# Side-chain changes in a minibinder against ribosomal protein uS8

The target was uS8, a protein of the small ribosomal subunit, from flowering plants (Mesangiospermae). The site combined aromatic and aliphatic side chains from a loop, a helix and neighboring strands, with charged residues among them.

Target sequence: MVRISVLNDALKSMFNAEKRGKRQVMIRPSSKVIIKFLIVMQKHGYIGEFEYVDDHRSGKIVVELNGRLNKCGVISPRFDVGVKEIEGWTARLLPSRQFGYIVLTTSAGIMDHEEARRKNVGGKVLGFFY

Starting binder, 70 residues: FSEEFRQFVRALRRLFRQGKLTYLVFMMMVMRFMMENDPDEEEVEILEAMHRALQRGDSALLEYLQRRYQ

Predicted starting complex, target first:
């Protein structure tokens, strides 16, 4: 729960900063979950570069925003999803097949729903971006 | 509670009474609501309680939560 609360705050900060037209946002504290979520977002071009800054405590992350992020957030409750259901529910939830991703926590790590389908793993819903 | 949330709970209850509120349907509706709205902490807590009730097969608790918060 604490780890998800930190992620929730980070994603809210990114959404608010993007909505206000800012070019970057600082995320504090850093965590492995936050970094893995950001990697997925960057992989799909929804954010620019980000940099970890060691402040000798929990760390900071400076994220470049590129105007492509419409919204992001965590989803609670943490729903259990099987691989068989991924294509069906993502087609109905996301704005289009080319925009937006659901991020899952799986036994093979944190990944988007497309990677989870390719790896044939299910997991728990963590959040979204689009 | 917001009117959007109350309407959402009423929609869940309608499906429940029809025997159509499966785990997948509940998940889809809640995820869509979360993505399209910004429910507050109290509203999220109610959704989490409904989720736990649904997972345990506790239909009486699920119905109570729906009636209480619609």
């Amino acid at each position: 729960m604490v780890r998800i609360s930190v992620l929730n705050d980070a994603l809210k900060s990114m959404f608010n900063a993007e909505k206000r037209g800012k070019r970057q946002v600082m995320i504090r504290p850093s965590s492995k979950v936050i970094i893995k979520f950001l990697i997925v977002m960057q992989k799909h071009g929804y954010i620019g570069e980000f940099e970890y800054v060691d402040d000798h405590r929990s760390g900071k992350i400076v994220v470049e925003l590129n105007g492509r992020l419409n919204k992001c957030g965590v989803i609670s409750p943490r729903f259990d999803v099987g691989v068989k259901e991924i294509e069906g529910w993502t087609a109905r939830l996301l704005p289009s097949r080319q925009f937006g991703y659901i991020v899952l926590t799986t036994s093979a790590g944190i990944m988007d729903h497309e990677e989870a389908r390719r790896k044939n793993v299910g997991g728990k819903v963590l959040g979204f971006f689009y | 509670f917001s009117e959007e949330f109350r309407q959402f709970v009423r929609a869940l209850r309608r499906l429940f009474r029809q025997g159509k509120l499966t785990y997948l349907v509940f998940m889809m509706m809640v995820m869509r609501f979360m993505m399209e709205n910004d429910p507050d902490e109290e509203e999220v807590e109610i959704l989490e309680a409904m989720h736990r009730a649904l997972q345990r097969g506790d239909s009486a608790l699920l119905e109570y939560l729906q009636r209480r918060y619609q």

The binder's second helix lay across the site, from target Phe79 and Trp89 to target Phe128 and Tyr130, while its third helix met the loop around target Pro77. All structures and outcomes here were computed predictions, not measurements. Each variant was built on and compared with the baseline, the best design up to that point, and its changes were kept only where stated.

## p.Leu24Trp/p.Phe26Met

This variant was predicted to bind less tightly than the baseline. Binder Leu24 had no stable contact, whereas tryptophan reached target Trp89 and Arg92. However, Met26 only grazed target Phe79, where phenylalanine had rested, and the salt bridge from binder Asp38 to target Lys71 disappeared. The losses may have outweighed the new packing.

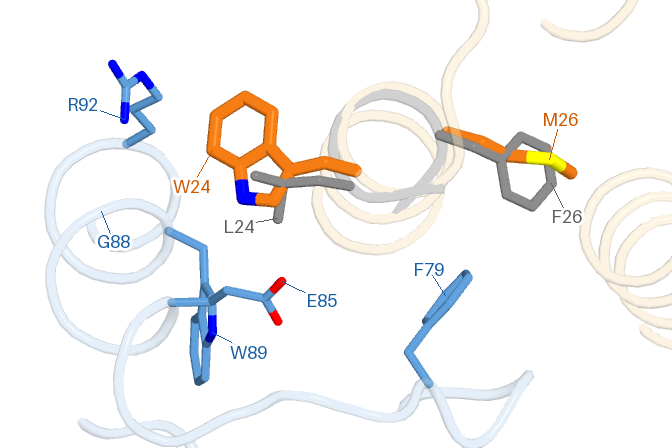
The p.Leu24Trp/p.Phe26Met changes, with old side chains in gray, new ones in orange, and target residues including Phe79, Trp89 and Arg92 in blue. In every panel, a dashed line is a polar contact in that particular model; the text follows the consensus of the predictions, so the two can differ.

## p.Met28Tyr

Predicted engagement with the target remained about steady. Tyrosine lay against target Trp89, Arg92 and Leu93, as methionine had, suggesting that this position had room for a ring but gained little from it.

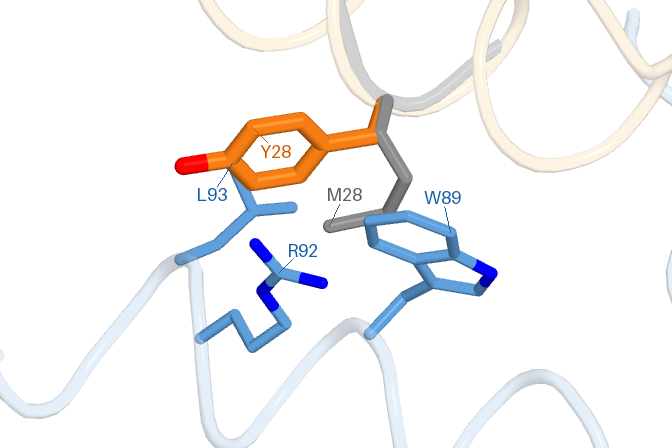
The p.Met28Tyr change beside target Trp89, Arg92 and Leu93.

## p.Val44Ser

The prediction showed essentially no change from the baseline. Binder Val44, in the third helix, had only brushed target Ser76, and serine made no lasting contact. Binder Met34 and Glu48 gained packing against Ser76, and binder Asn37 a backbone hydrogen bond to target Lys71, without evident benefit.

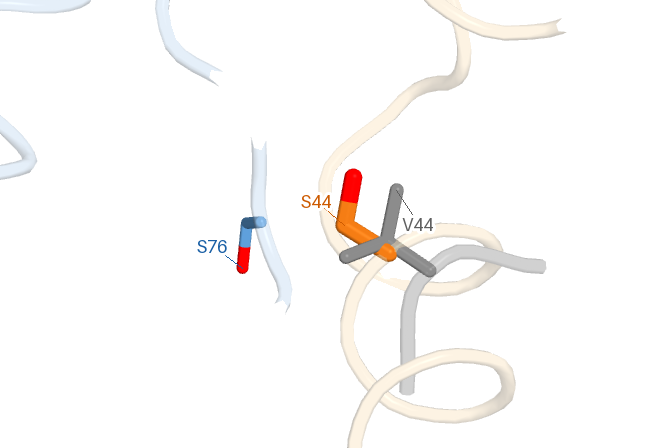
The p.Val44Ser change near target Ser76.

## p.Met31Glu/p.Asn37Asp

Against the target, this variant was predicted to perform far worse than the baseline. Binder Met31 had nestled among target Ile75, Phe79, Trp89, Leu93, Ile102 and Val125, while binder Asn37 had skimmed target Lys71. The variant could not be placed reliably. Burying a carboxylate among hydrophobic groups is costly, making Glu31 the likelier cause, though it was not tested alone.

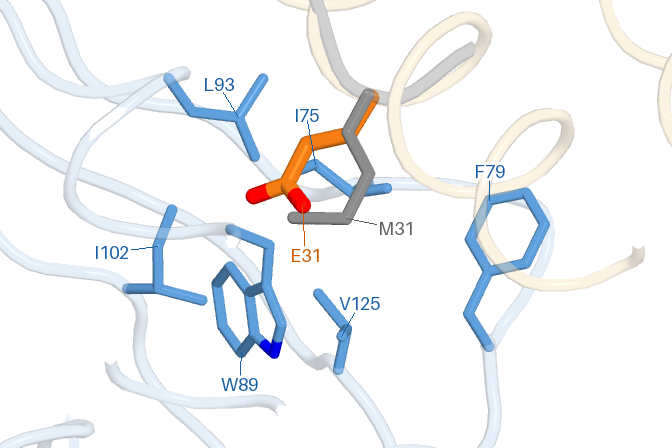
The p.Met31Glu change, laid onto the baseline's pose, among target Ile75, Phe79, Trp89, Leu93, Ile102 and Val125.

## p.Met27Tyr/p.His51Trp

This pair was expected to bind far less tightly than the baseline. Binder Met27 had fitted against target Phe79, Val81 and Trp89, and binder His51 against target Pro77 and Phe79. No trustworthy arrangement emerged afterward. Either larger ring might have crowded the space around Phe79.

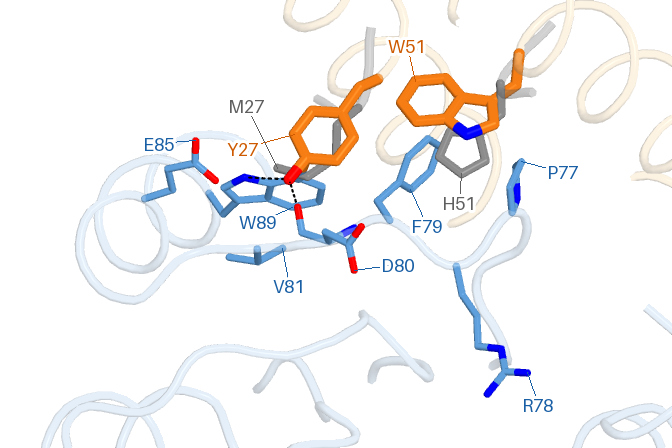
The p.Met27Tyr/p.His51Trp changes with target Pro77, Phe79, Val81 and Trp89.

## p.Leu24Lys/p.Asn37Trp

Modelled engagement with the target faded. Lysine gave the previously unengaged position 24 packing and a salt bridge with target Glu85, while Trp37, like asparagine, scarcely met target Lys71. Binder Asp38 lost its bridge to Lys71, and the new charge pair apparently did not compensate.

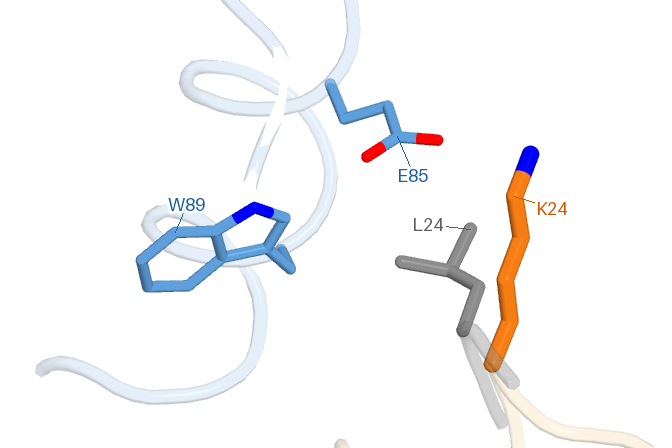
The p.Leu24Lys change beside target Glu85 and Trp89.

## p.Met27Trp/p.Glu48Met

The computed result was a large regression from the baseline. Binder Met27 had contacted target Phe79, Val81 and Trp89, and binder Glu48 had hydrogen-bonded to target Ser76 and leaned on Pro77. The variant's placement was uncertain. Tryptophan may have been too bulky, and methionine could not replace glutamate's hydrogen bonding, but these effects were not separated.

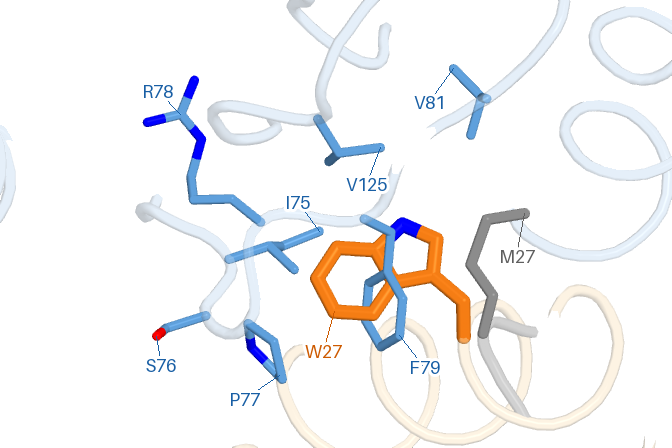
The p.Met27Trp change, superimposed on the baseline's pose, near target Ile75, Phe79, Val81 and Val125.

## p.Met31Gly

This variant performed far worse than the baseline in the prediction. Glycine removed the side chain that had filled the hydrophobic hollow between target Ile75, Trp89 and their neighbors, and no dependable complex resulted. This single change showed that Met31 mattered in itself, probably through packing, although glycine also tends to destabilize helices.

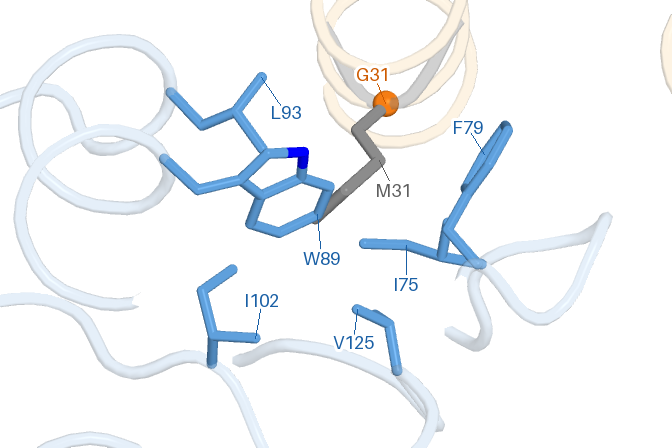
The p.Met31Gly change amid target Ile75, Phe79, Trp89, Leu93, Ile102 and Val125.

## p.Met28Leu

This variant was predicted to bind more tightly and became the baseline. Leucine kept methionine's contacts with target Trp89, Arg92 and Leu93, while binder Glu48 lost its hydrogen bond to target Ser76. The contacts alone did not explain the gain. Leucine favors helices and is less flexible than methionine, so it may have covered the same patch at a lower cost in ordering.

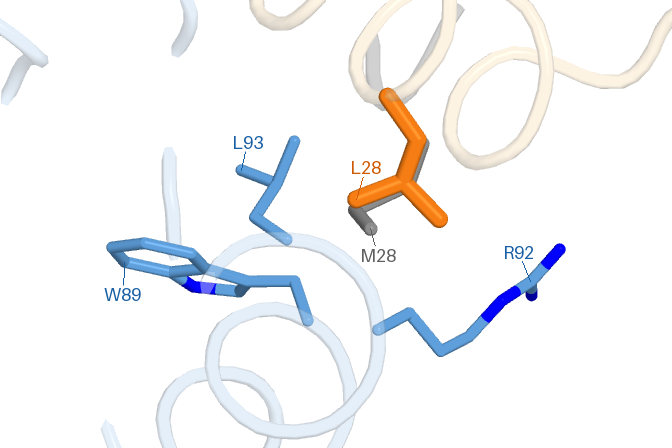
The p.Met28Leu change against target Trp89, Arg92 and Leu93.

## p.Leu61Arg

Engagement was predicted to hold roughly steady, and the change was not kept. Position 61 sat in the binder's fourth helix, where neither leucine nor arginine made a persistent contact with the target.

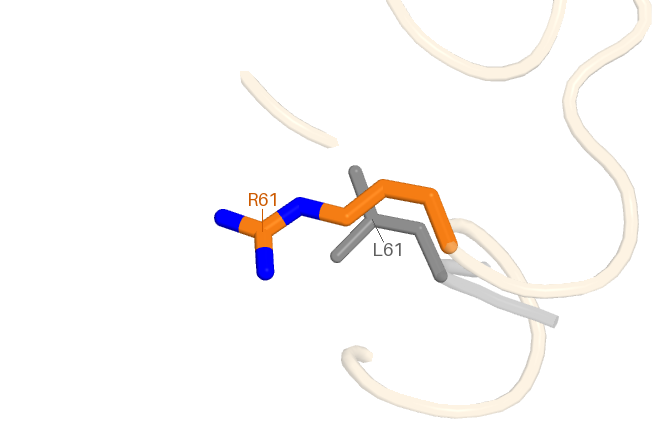
The p.Leu61Arg change, with no target residue close enough to draw.

## p.Phe26Leu/p.Met27Arg

The prediction marked a steep regression from the baseline. Leu26 kept only a glancing contact with target Phe79. Arg27 retained target Phe79 and Val81, adding a hydrogen bond to the Asp80 backbone and a salt bridge to Glu85, but both it and binder Leu28 lost packing with target Trp89. The polar gains seemed a poor exchange for coverage of the aromatic rings.

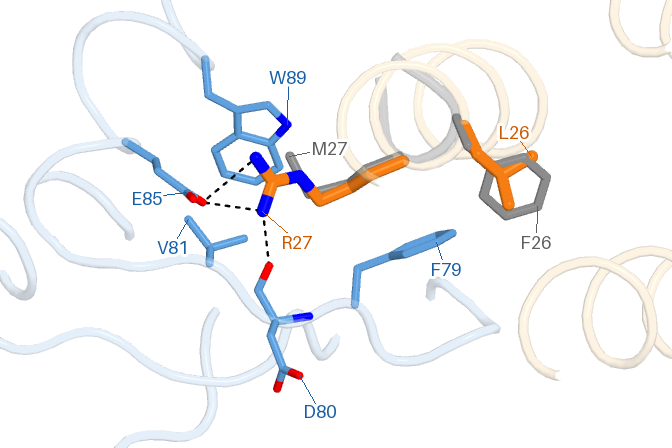
The p.Phe26Leu/p.Met27Arg changes with target Phe79, Asp80, Val81, Glu85 and Trp89.

## p.Met34Asp/p.Glu48Ala

Against the target, computed performance fell far below the baseline's. Binder Met34 had rested on target Ile75, and binder Glu48 on target Pro77, but the variant had no reliable placement. Aspartate is short, charged and poor in helices, so it plausibly suited this spot badly, though trimming Glu48 may have contributed.

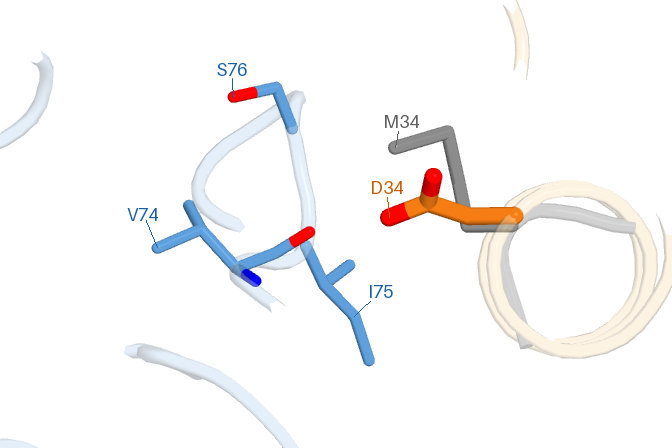
The p.Met34Asp change, laid onto the baseline's pose, beside target Val74, Ile75 and Ser76.

## p.Phe1Pro/p.Phe8Leu

This variant was expected to bind more tightly, and both changes joined Leu28 in the baseline. Neither binder position, at the amino terminus or in the first helix, had a stable target contact before or after. An effect on the binder's own fold was possible, but the interface offered no explanation.

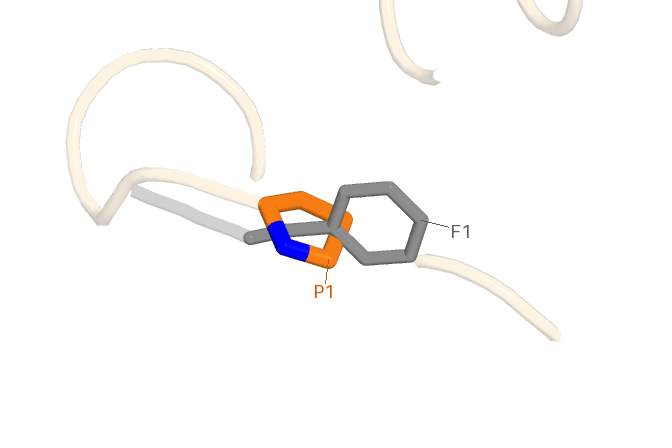
The p.Phe1Pro change, with no target residue within drawing range.

## p.Glu36Asp/p.Leu47Val

Predicted engagement weakened. Binder position 36 stayed in marginal contact with target Lys71. Leu47 had sat against target Pro77, whereas the shorter valine only brushed Ser76 and Pro77. Binder Met34 and Met35 gained contacts with target Ser76 and Ile75, respectively, but binder Asp38 lost its bridge to Lys71. That loss or the looser fit at Pro77 could have been responsible.

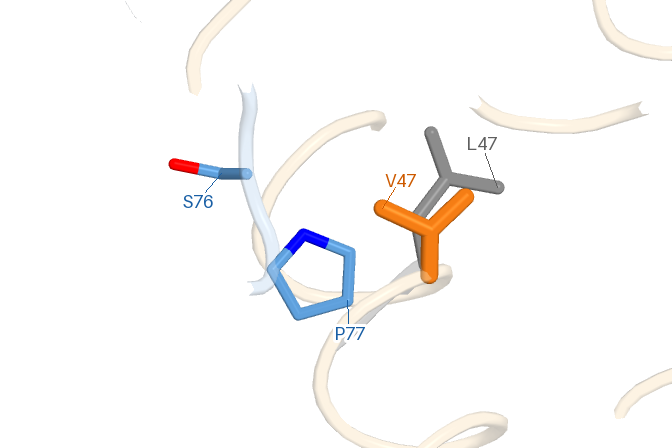
The p.Leu47Val change near target Ser76 and Pro77.

## p.Ala11Gly

The computed outcome was no appreciable change from the baseline. Neither residue held a target contact from this position in the binder's first helix, which appeared to tolerate glycine's flexibility.

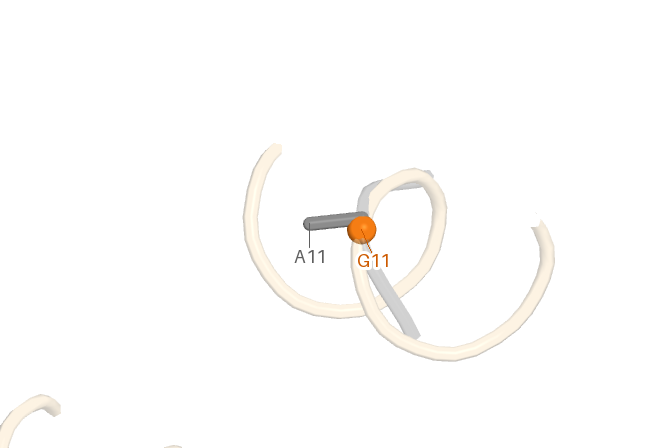
The p.Ala11Gly change, with no target residue near enough to show.

## p.Val25Pro/p.Leu61Arg

This variant was predicted to outperform the baseline, and both changes were kept. Neither position engaged the target steadily before or after, and binder Gln55 lost a hydrogen bond to target Asp80, so the contacts left the gain unexplained. Arg61 alone had been neutral on an earlier baseline, which hinted at Pro25 without isolating it. Proline can be accommodated near a helix's start, where this one sat.

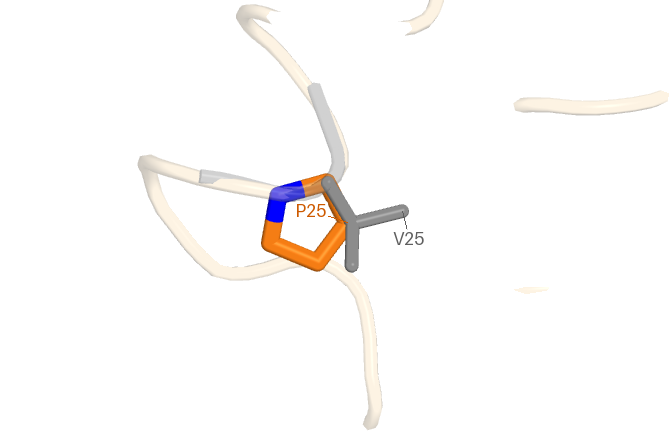
The p.Val25Pro change, with no target residue close enough to appear.

## p.Val30Glu

This variant was predicted to bind far less tightly than the baseline. Binder Val30 had pressed against target Phe79, and with glutamate the complex could not be modelled with confidence. A longer, charged side chain was probably hard to accommodate beside that nonpolar ring.

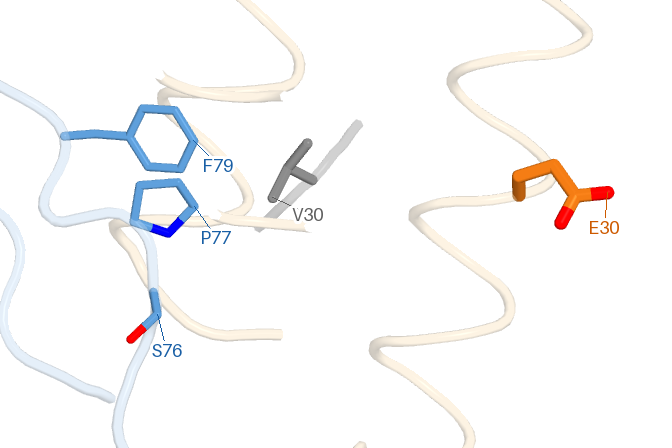
The p.Val30Glu change, overlaid on the baseline's pose, with target Ser76, Pro77 and Phe79.

## p.Met35Val

Modelled engagement faded sharply. Binder Met35 had reached target Ile102, Phe128 and Tyr130, with backbone hydrogen bonds to Lys71 and Tyr130. Valine kept the aromatic contacts and the Lys71 bond but lost Ile102 and the Tyr130 bond. Binder Met31 also lost Ile102. Hydrophobicity alone seemed insufficient, perhaps because a short, branched side chain lacked the reach.

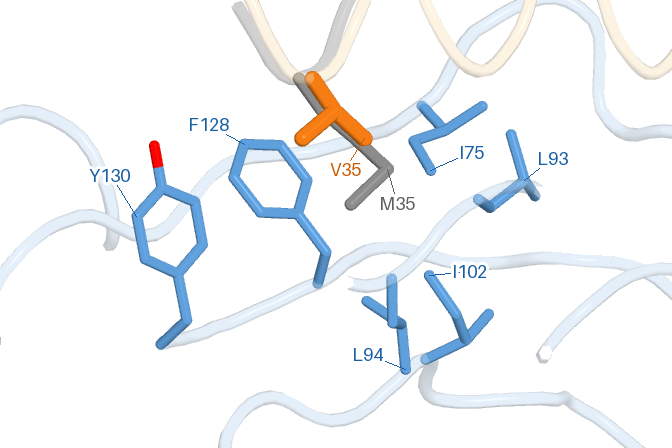
The p.Met35Val change among target residues including Ile102, Phe128 and Tyr130.

## The best design and what the predictions favored

The best design carried p.Phe1Pro/p.Phe8Leu/p.Val25Pro/p.Met28Leu/p.Leu61Arg. It ranked far above the start in the predictions, and its interface was modelled with confidence.

Final sequence: PSEEFRQLVRALRRLFRQGKLTYLPFMLMVMRFMMENDPDEEEVEILEAMHRALQRGDSARLEYLQRRYQ

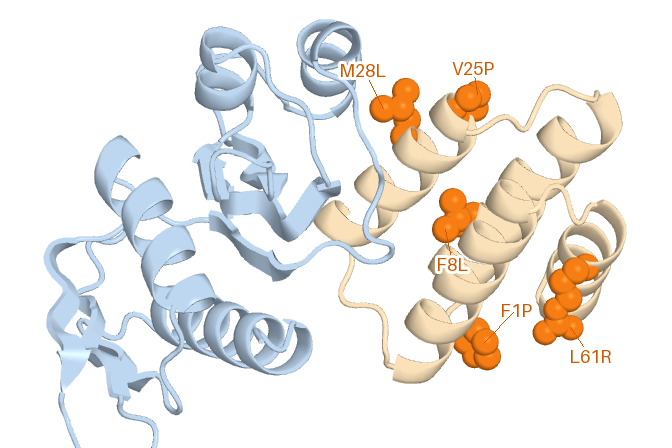
The final complex, with the target in pale blue, the binder in pale orange, and side chains that differ from the start as orange spheres.

The predictions favored a closely fitted hydrophobic face on the binder's second helix. Binder Tyr23, Phe26, Met27 and Val30 gathered around target Phe79, combining aromatic rings at 23 and 26, a flexible nonpolar chain at 27 and a compact one at 30. Long nonpolar side chains suited the other central positions: Met31 in the hydrophobic hollow, Met34 on target Ile75, and Met35 reaching target Ile102. At binder position 28, beside target Trp89 and Arg92, leucine ranked above methionine and tyrosine.

Around that face, binder Tyr23 and Arg32 hydrogen-bonded to the backbone of target Asp80 and Arg92, respectively, and binder Met35 and Asn37 made backbone hydrogen bonds to target Lys71. Binder Glu48 and His51 covered target Pro77. Loss of binder Asp38's salt bridge accompanied several setbacks, but that bridge was not among the final contacts, so it may not have been essential.

The predictions argued against charge at binder positions 27, 30, 31 and 34, large rings at 27, and smaller side chains at 26, 31 and 35. The evidence was clearest at 30, 31 and 35, where single changes were tested. They favored preserving the hydrophobic fit over adding salt bridges to target Glu85, and left room for gains at positions outside the interface.